Our target is a bacterial FlgD/Vpr Ig-like domain-containing protein, possibly a single domain of it. The site we are looking at spans several strands and their neighbouring loops.

Here is the target: MHQNYPNPFNPSTEIRFEIPTARDVQLRIYNQLGQTVRTLVDNRMKAGTYALEWDGQDQMGRSVASGVYFYNLEAGDFNQIRKMTLVK

And here is our starting antibody Fv: VH: QVQLVQSGPEVKKPGASVKVSCKASGYNFTSSFISWVRQAPGQGLEWLGWIMIKSGKTNYAQKFQGRVTMTTDTSTSTASMELRSLRSDDTAVYYCARMVVVDVNADEDEDDGEEYPWGQGTLVTVSS VL: DIQMTQSPVSLSASVGDRVTITCRASQSILKYLNWYQQKPGRAPKLLIYYASRLATGGPSRFSGRGSETEFSLTISSLQPEDFATYYCQQDYSSPYTFGQGTKLEIK

Structure prediction before any mutation:
Amino acid sequence: MHQNYPNPFNPSTEIRFEIPTARDVQLRIYNQLGQTVRTLVDNRMKAGTYALEWDGQDQMGRSVASGVYFYNLEAGDFNQIRKMTLVK
Amino acid sequence: QVQLVQSGPEVKKPGASVKVSCKASGYNFTSSFISWVRQAPGQGLEWLGWIMIKSGKTNYAQKFQGRVTMTTDTSTSTASMELRSLRSDDTAVYYCARMVVVDVNADEDEDDGEEYPWGQGTLVTVSS
Amino acid sequence: DIQMTQSPVSLSASVGDRVTITCRASQSILKYLNWYQQKPGRAPKLLIYYASRLATGGPSRFSGRGSETEFSLTISSLQPEDFATYYCQQDYSSPYTFGQGTKLEIK
């Protein structure tokens, strides 16, 4: 999983990742308090290269505050988490 | 009184495991992150990883992936780090610290009013 | 991994001097740069976070600046209690690497 681009971002950023073989994939966004903000992916995905957009909205479609956010990719045994910066 | 208090020193043989505990007080532990950092005698600082207390999500340095486990017990405000398959070059002082999480919207000259303490350190000695 | 290179490795200065320590990142870390002070036998103490923000309880004679790859810590008027080793750390990308340290000796 790559660092998001743009970073800092307003209000949209792109998260790119690779899935080497078909597996269950979860991509979640957390705020600086450790709370889940958004689940972008929670399904089985084929092998491939993916690019997903986060529009700076929570699971209810509400705009989130500017701040530090963390995005976590889980795909089989793979687990990676990165920091991203939203600046409105 | 914001502080982190760590468990006492440990002496271990190669191949053993060690678990260092870190008890937090004086701040909202549950909505924070704890980092673990070590320092070999006469050396610099080496980051091991952090744990997001509320979710239990962890971020380990790749060097320690597979040997380290970080956990939390919110009922006792305690974070713990376990390092397995110890080697002599794991001899170090191990620190827990409250991780800095910046509010990018705050004025650049204004502090956030938060404290980011380090524990006093735990000496782990690995010798045959 | 992002390498953090501090300069100088060691420094001697007199009380009242203005001193500057630099830290260079091998790639852009935006402003995700922290400065720590460590006295012998003690835990590190946060002085500066986010490149320029003074930590709570930190003396106002300490200041930080920089962005991207080039950062500095300045002590405006050196005091006897400032004898310590200073570390920079990036917290932009895992692993959150430290510089090798700068030992400040007061003469």

Binder residues carry VH or VL, numbered sequentially along each chain, and all other residues are the target's. Every structure and binding outcome comes from computation, and none has been measured.

## Round 1: VH 99

Following VH methionine 99 to phenylalanine, the binder is predicted to bind far less tightly than the starting design, our first running best. The methionine, in CDR-H3, only grazes Phe70. The mutant cannot be placed reliably, so we can only guess that a rigid ring fits poorly here.

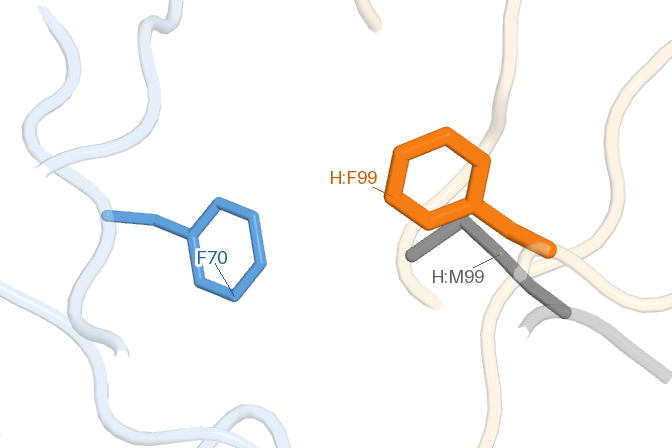
VH methionine 99 to phenylalanine beside Phe70, with the old side chain gray, the new one orange and the target's residues blue. These views use one predicted model apiece and draw its polar contacts as dashes; the text counts only contacts that most of the models share.

## Round 2: VH 33

Next comes VH phenylalanine 33 to valine, which in the model falls far behind the running best. The CDR-H1 ring rests against Gln32 and Phe70. Valine is probably too short to replace it, though the mutant's position is uncertain.

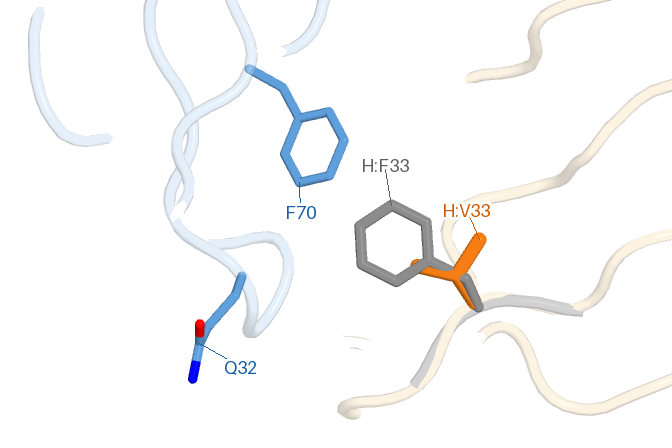
VH phenylalanine 33 to valine, laid onto the earlier pose, with Gln32 and Phe70.

## Round 3: VH 57

Judged against the running best, VH lysine 57 to phenylalanine greatly diminishes predicted binding. This CDR-H2 lysine lies along Tyr30 and forms a salt bridge with Glu74. No dependable pose emerges, but an uncharged ring cannot supply that bridge.

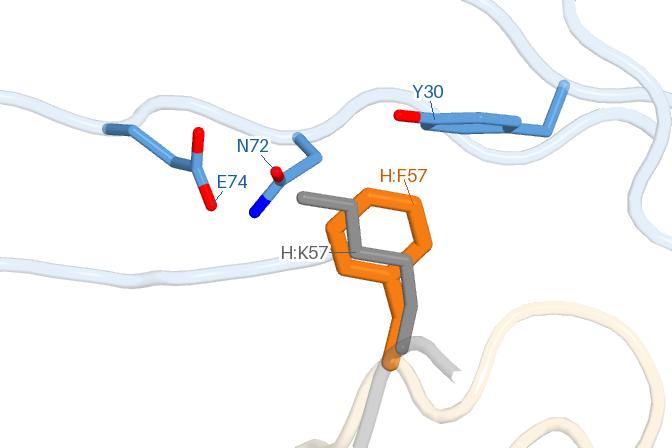
VH lysine 57 to phenylalanine, with Tyr30, Asn72 and Glu74.

## Round 4: VL 32

After VL tyrosine 32 to alanine, we expect much weaker binding. The tyrosine, in CDR-L1, covers Val68 and Lys83 and hydrogen-bonds to Thr85. Alanine has neither ring nor hydroxyl, which may be why the model finds no convincing placement.

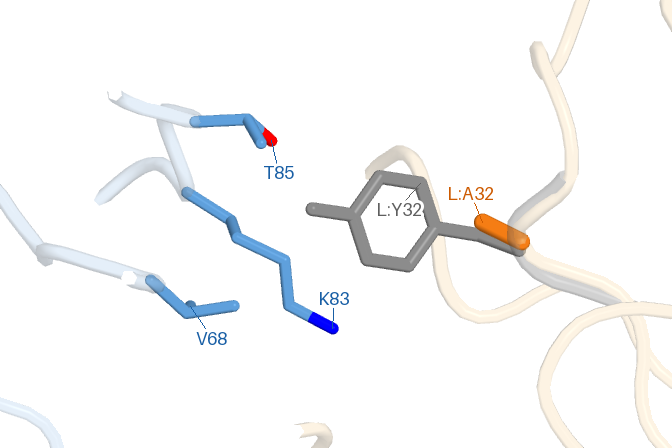
VL tyrosine 32 to alanine, laid onto the earlier pose, with Val68, Lys83 and Thr85.

## Round 5: VH 31

Now we have VH serine 31 to tyrosine, which outperforms the running best in predicted binding. Serine touches Leu33, while tyrosine also reaches Gln35, plausibly covering more of that loop. VH Met52 loses Phe70 and VH Lys54 loses Gln35, but we carry the tyrosine forward.

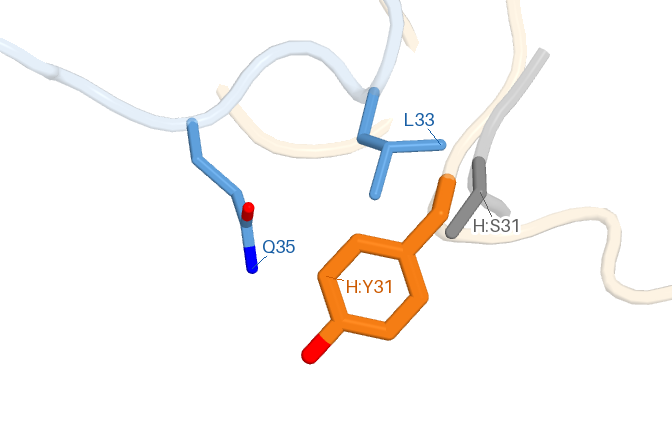
VH serine 31 to tyrosine, with Leu33 and Gln35.

## Round 6: VH 102 and VL 30

Against this running best, VH valine 102 to tyrosine with VL leucine 30 to histidine sharply reduces computed binding. The valine's backbone hydrogen-bonds to Gln32, and the leucine touches Pro8. With both changed and no trustworthy pose, we cannot assign blame.

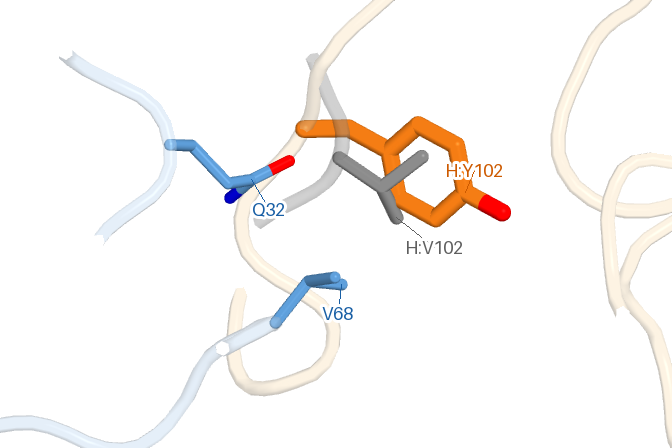
VH valine 102 to tyrosine, laid onto the earlier pose, with Gln32 and Val68.

## Round 7: VH 59

Following VH asparagine 59 to phenylalanine, the binder is expected to bind more tightly. Asparagine only brushes Ile81, whereas the ring spreads across Asn72, Asn79 and Ile81, suggesting that this patch suits a broad, nonpolar side chain. Among other shifts, the VH Thr58 backbone gains a hydrogen bond to Asn79, and VL Leu30 leaves Pro8. This becomes the running best.

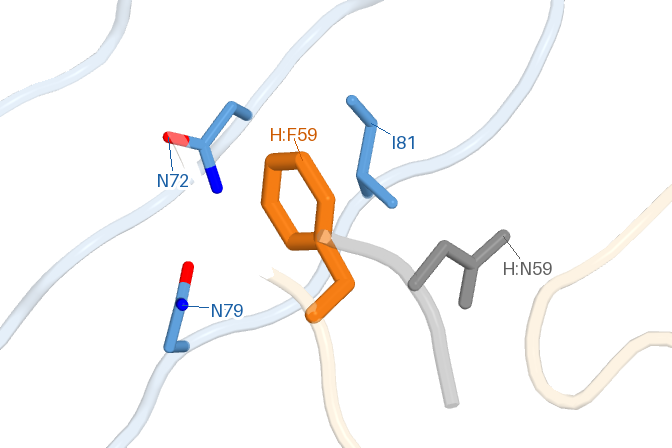
VH asparagine 59 to phenylalanine, with Asn72, Asn79 and Ile81.

## Round 8: VH 57

The binder carrying VH lysine 57 to arginine underperforms the running best in the prediction. Arginine keeps the Glu74 bridge and the Tyr30 contact, even adding a hydrogen bond to Tyr30. Both side chains sit near the positive Arg28, and perhaps the bulkier one tolerates that less well. The contacts don't settle it.

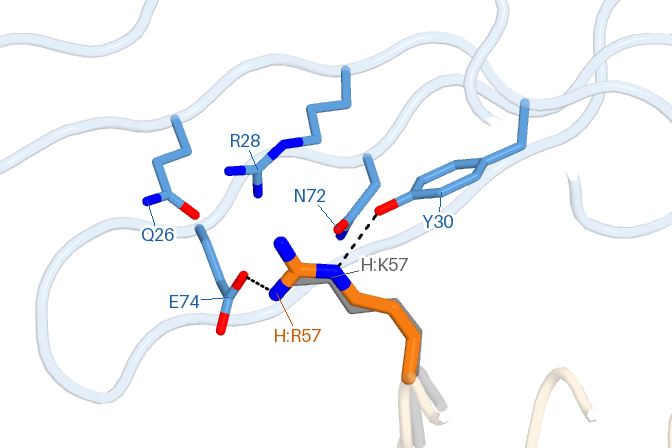
VH lysine 57 to arginine, with Arg28, Tyr30 and Glu74.

## Round 9: VH 54 and VH 102

Compared with the running best, VH lysine 54 to histidine with VH valine 102 to tyrosine gives far poorer modelled binding. Lysine leans on Gly34, while histidine merely skims Leu33, Gly34 and Gln35. The tyrosine preserves the backbone bond to Gln32, but VH Asn105 loses its bond to Ser66. Both pairs containing VH Tyr102 fare badly, making it a suspect, though neither isolates it.

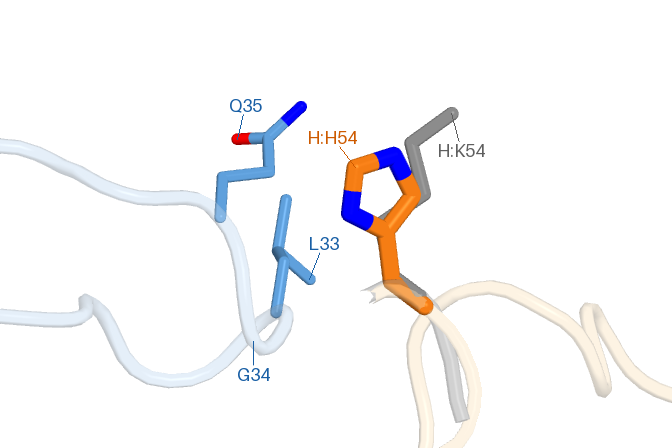
VH lysine 54 to histidine, with Leu33, Gly34 and Gln35.

## Round 10: VH 33

With VH phenylalanine 33 to valine on the current background, the binder is predicted to bind much less tightly. This time we have a pose. The ring spans Gln32, Leu33, Gly34 and Phe70, while valine scarcely reaches Gln32. Contacts gained elsewhere apparently cannot replace the ring's coverage.

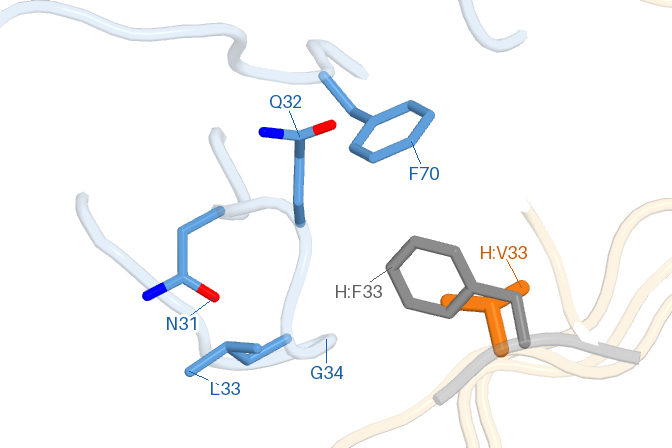
VH phenylalanine 33 to valine, with Gln32, Leu33, Gly34 and Phe70.

## Round 11: VH 57 and VH 104

Here the binder carries VH lysine 57 to threonine and VH valine 104 to threonine, and its computed binding trails the running best badly. VH Thr57 loses the Glu74 bridge and hardly meets Tyr30. VH Thr104 keeps Thr85 but trades Gly67 for Val68, which VL Tyr32 no longer touches. The missing bridge is a plausible cause, but either mutation could contribute.

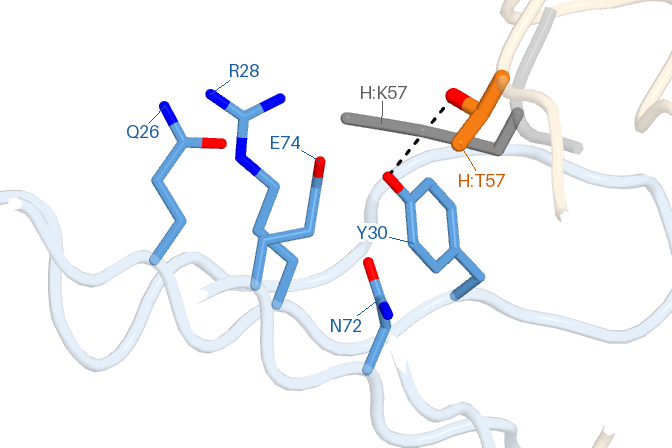
VH lysine 57 to threonine, with Arg28, Tyr30 and Glu74.

## Round 12: VH 58

Judged against the running best, VH threonine 58 to leucine lowers predicted affinity. Both residues bond to Asn79 through their backbone, and VH Lys57 even gains a hydrogen bond to Asn72. The contacts leave this loss unexplained.

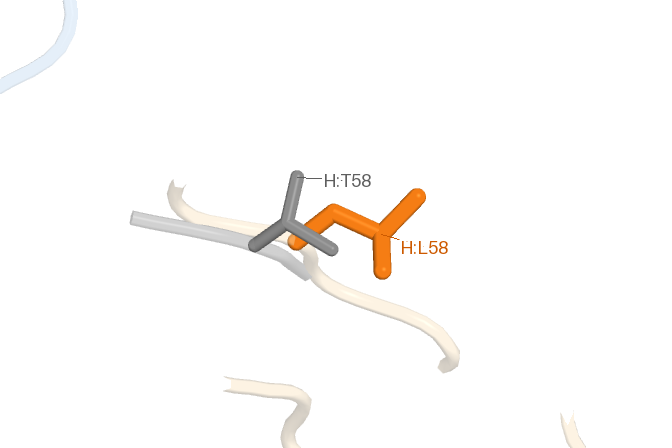
VH threonine 58 to leucine, with no target residue close enough to draw.

## Round 13: VH 50 and VL 32

Following VH tryptophan 50 to phenylalanine and VL tyrosine 32 to phenylalanine, we expect tighter binding. The smaller VH ring keeps Ile81 and gives up Phe70, which VH Met99 now contacts. The VL ring still covers Val68 and Lys83 but loses the Thr85 hydrogen bond. Meanwhile, VL Ser94 gains a bond to the Ile81 backbone, and VH Lys57 leaves Tyr30. Trimming may let the surfaces settle together, though neither mutation earns separate credit. Both go into the running best.

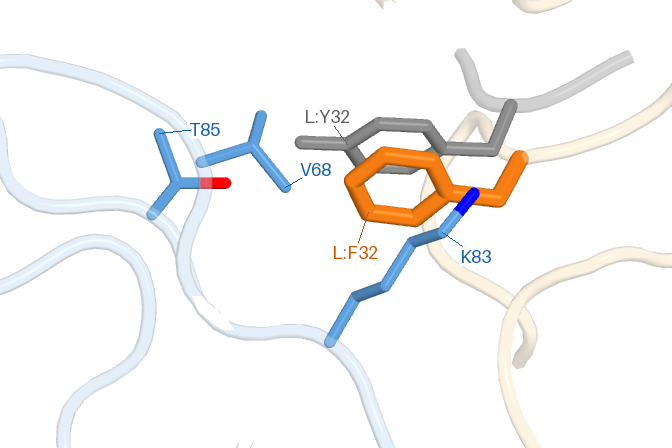
VL tyrosine 32 to phenylalanine, with Val68, Lys83 and Thr85.

## Round 14: VH 59 and VL 32

Next we have VH phenylalanine 59 to asparagine with VL phenylalanine 32 to tyrosine, a pair modelled to bind far worse than the running best. Asparagine hydrogen-bonds to Asn79 and keeps Ile81 but loses Asn72, while tyrosine recovers the Thr85 bond. Round 7 suggests that losing the VH ring matters, and the added hydrogen bonds evidently don't rescue the pair.

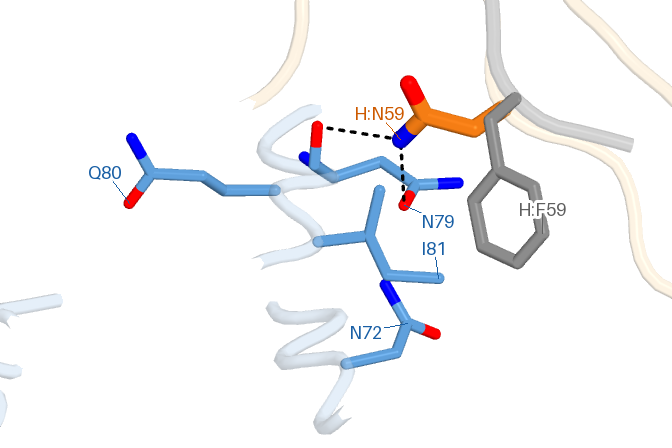
VH phenylalanine 59 to asparagine, with Asn72, Asn79 and Ile81.

## Round 15: VH 52 and VH 59

Relative to the running best, VH methionine 52 to isoleucine with VH phenylalanine 59 to asparagine diminishes predicted binding. Isoleucine keeps Tyr30 and Gly34 but exchanges Phe70 for Ile81. Asparagine holds only Ile81, adding a bond to its backbone, and VH Val102 loses its bond to Gln32. The missing ring is again a likely factor, though isoleucine may share the blame.

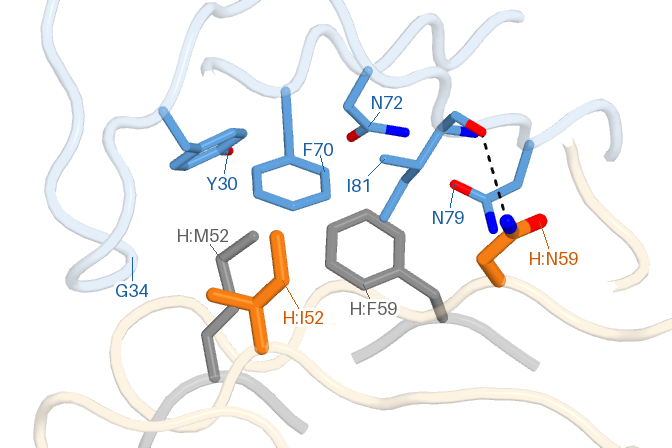
VH methionine 52 to isoleucine and VH phenylalanine 59 to asparagine, with Tyr30, Phe70, Asn72, Asn79 and Ile81.

## Round 16: VH 52

After VH methionine 52 to leucine, the binder is expected to bind about as tightly as the running best. Leucine keeps Tyr30 and swaps Gly34 and Phe70 for Ile81, while VH Lys54 picks up Gly34. A similarly sized hydrophobic side chain seems to serve equally well, and we keep the methionine.

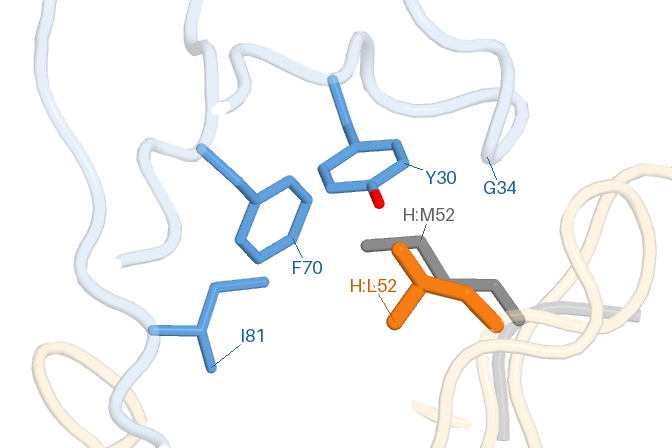
VH methionine 52 to leucine, with Tyr30, Gly34, Phe70 and Ile81.

## Round 17: VL 91 and VL 92

The binder carrying VL aspartate 91 to asparagine and VL tyrosine 92 to phenylalanine falls far short of the running best in computed binding. In CDR-L3, the aspartate forms a salt bridge with Lys83, both residues bond to Lys83 through their backbones, and the tyrosine hydrogen-bonds to Gln3. All those bonds disappear. Asparagine just grazes Arg82, and phenylalanine meets Gln80 and Arg82. The loop seems to slip along the strand, through either mutation or both.

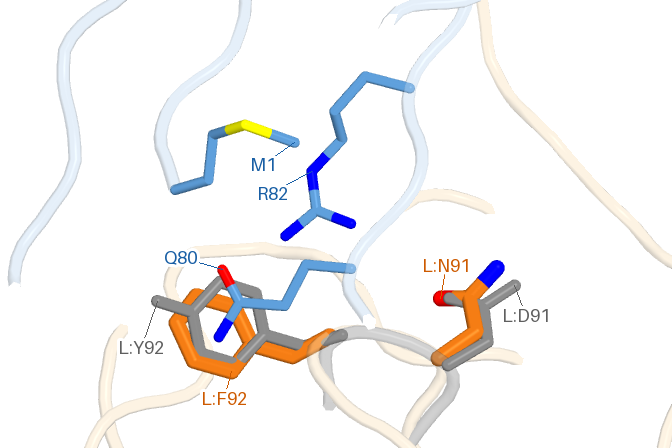
VL aspartate 91 to asparagine and VL tyrosine 92 to phenylalanine, with the old binder laid onto the new pose near Met1, Gln80 and Arg82.

## What this target wants

Our best design comes from round 13 and carries VH Tyr31, VH Phe50, VH Phe59 and VL Phe32. It is predicted to bind far better than the start, with a confidently modelled interface.

Here is its sequence: VH: QVQLVQSGPEVKKPGASVKVSCKASGYNFTYSFISWVRQAPGQGLEWLGFIMIKSGKTFYAQKFQGRVTMTTDTSTSTASMELRSLRSDDTAVYYCARMVVVDVNADEDEDDGEEYPWGQGTLVTVSS VL: DIQMTQSPVSLSASVGDRVTITCRASQSILKFLNWYQQKPGRAPKLLIYYASRLATGGPSRFSGRGSETEFSLTISSLQPEDFATYYCQQDYSSPYTFGQGTKLEIK

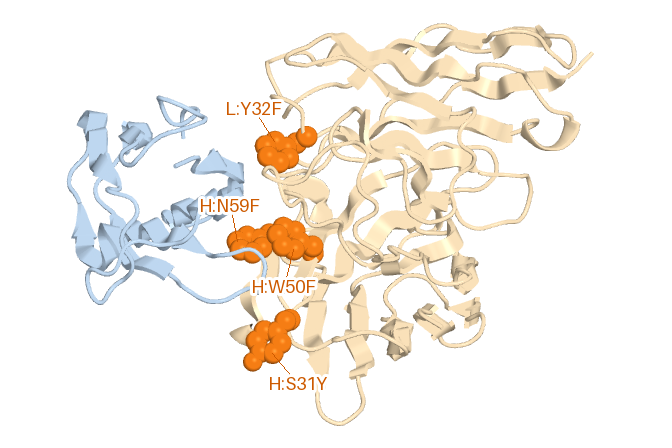
The final complex, with the target pale blue, the binder pale orange and side chains that differ from the start as orange spheres.

The predictions favor aromatic coverage, with VH Tyr31 against Leu33, VH Phe33 between the Gln32 loop and Phe70, and VH Phe59 across Asn72, Asn79 and Ile81. They also favor VH Phe50 on Ile81 together with VL Phe32 over Val68 and Lys83. Near Phe70 they prefer methionine to a ring at VH 99, while VH 52 takes methionine or leucine.

Among the polar contacts, they favor lysine at VH 57 facing Glu74, and keeping VL Asp91 and VL Tyr92 together against Lys83.

They discourage small side chains at VH 33 and VL 32, arginine or phenylalanine at VH 57, leucine at VH 58 and, less certainly, tyrosine at VH 102. And an extra hydrogen bond is no guarantee of better predicted binding, especially when it comes at the cost of a well-placed ring.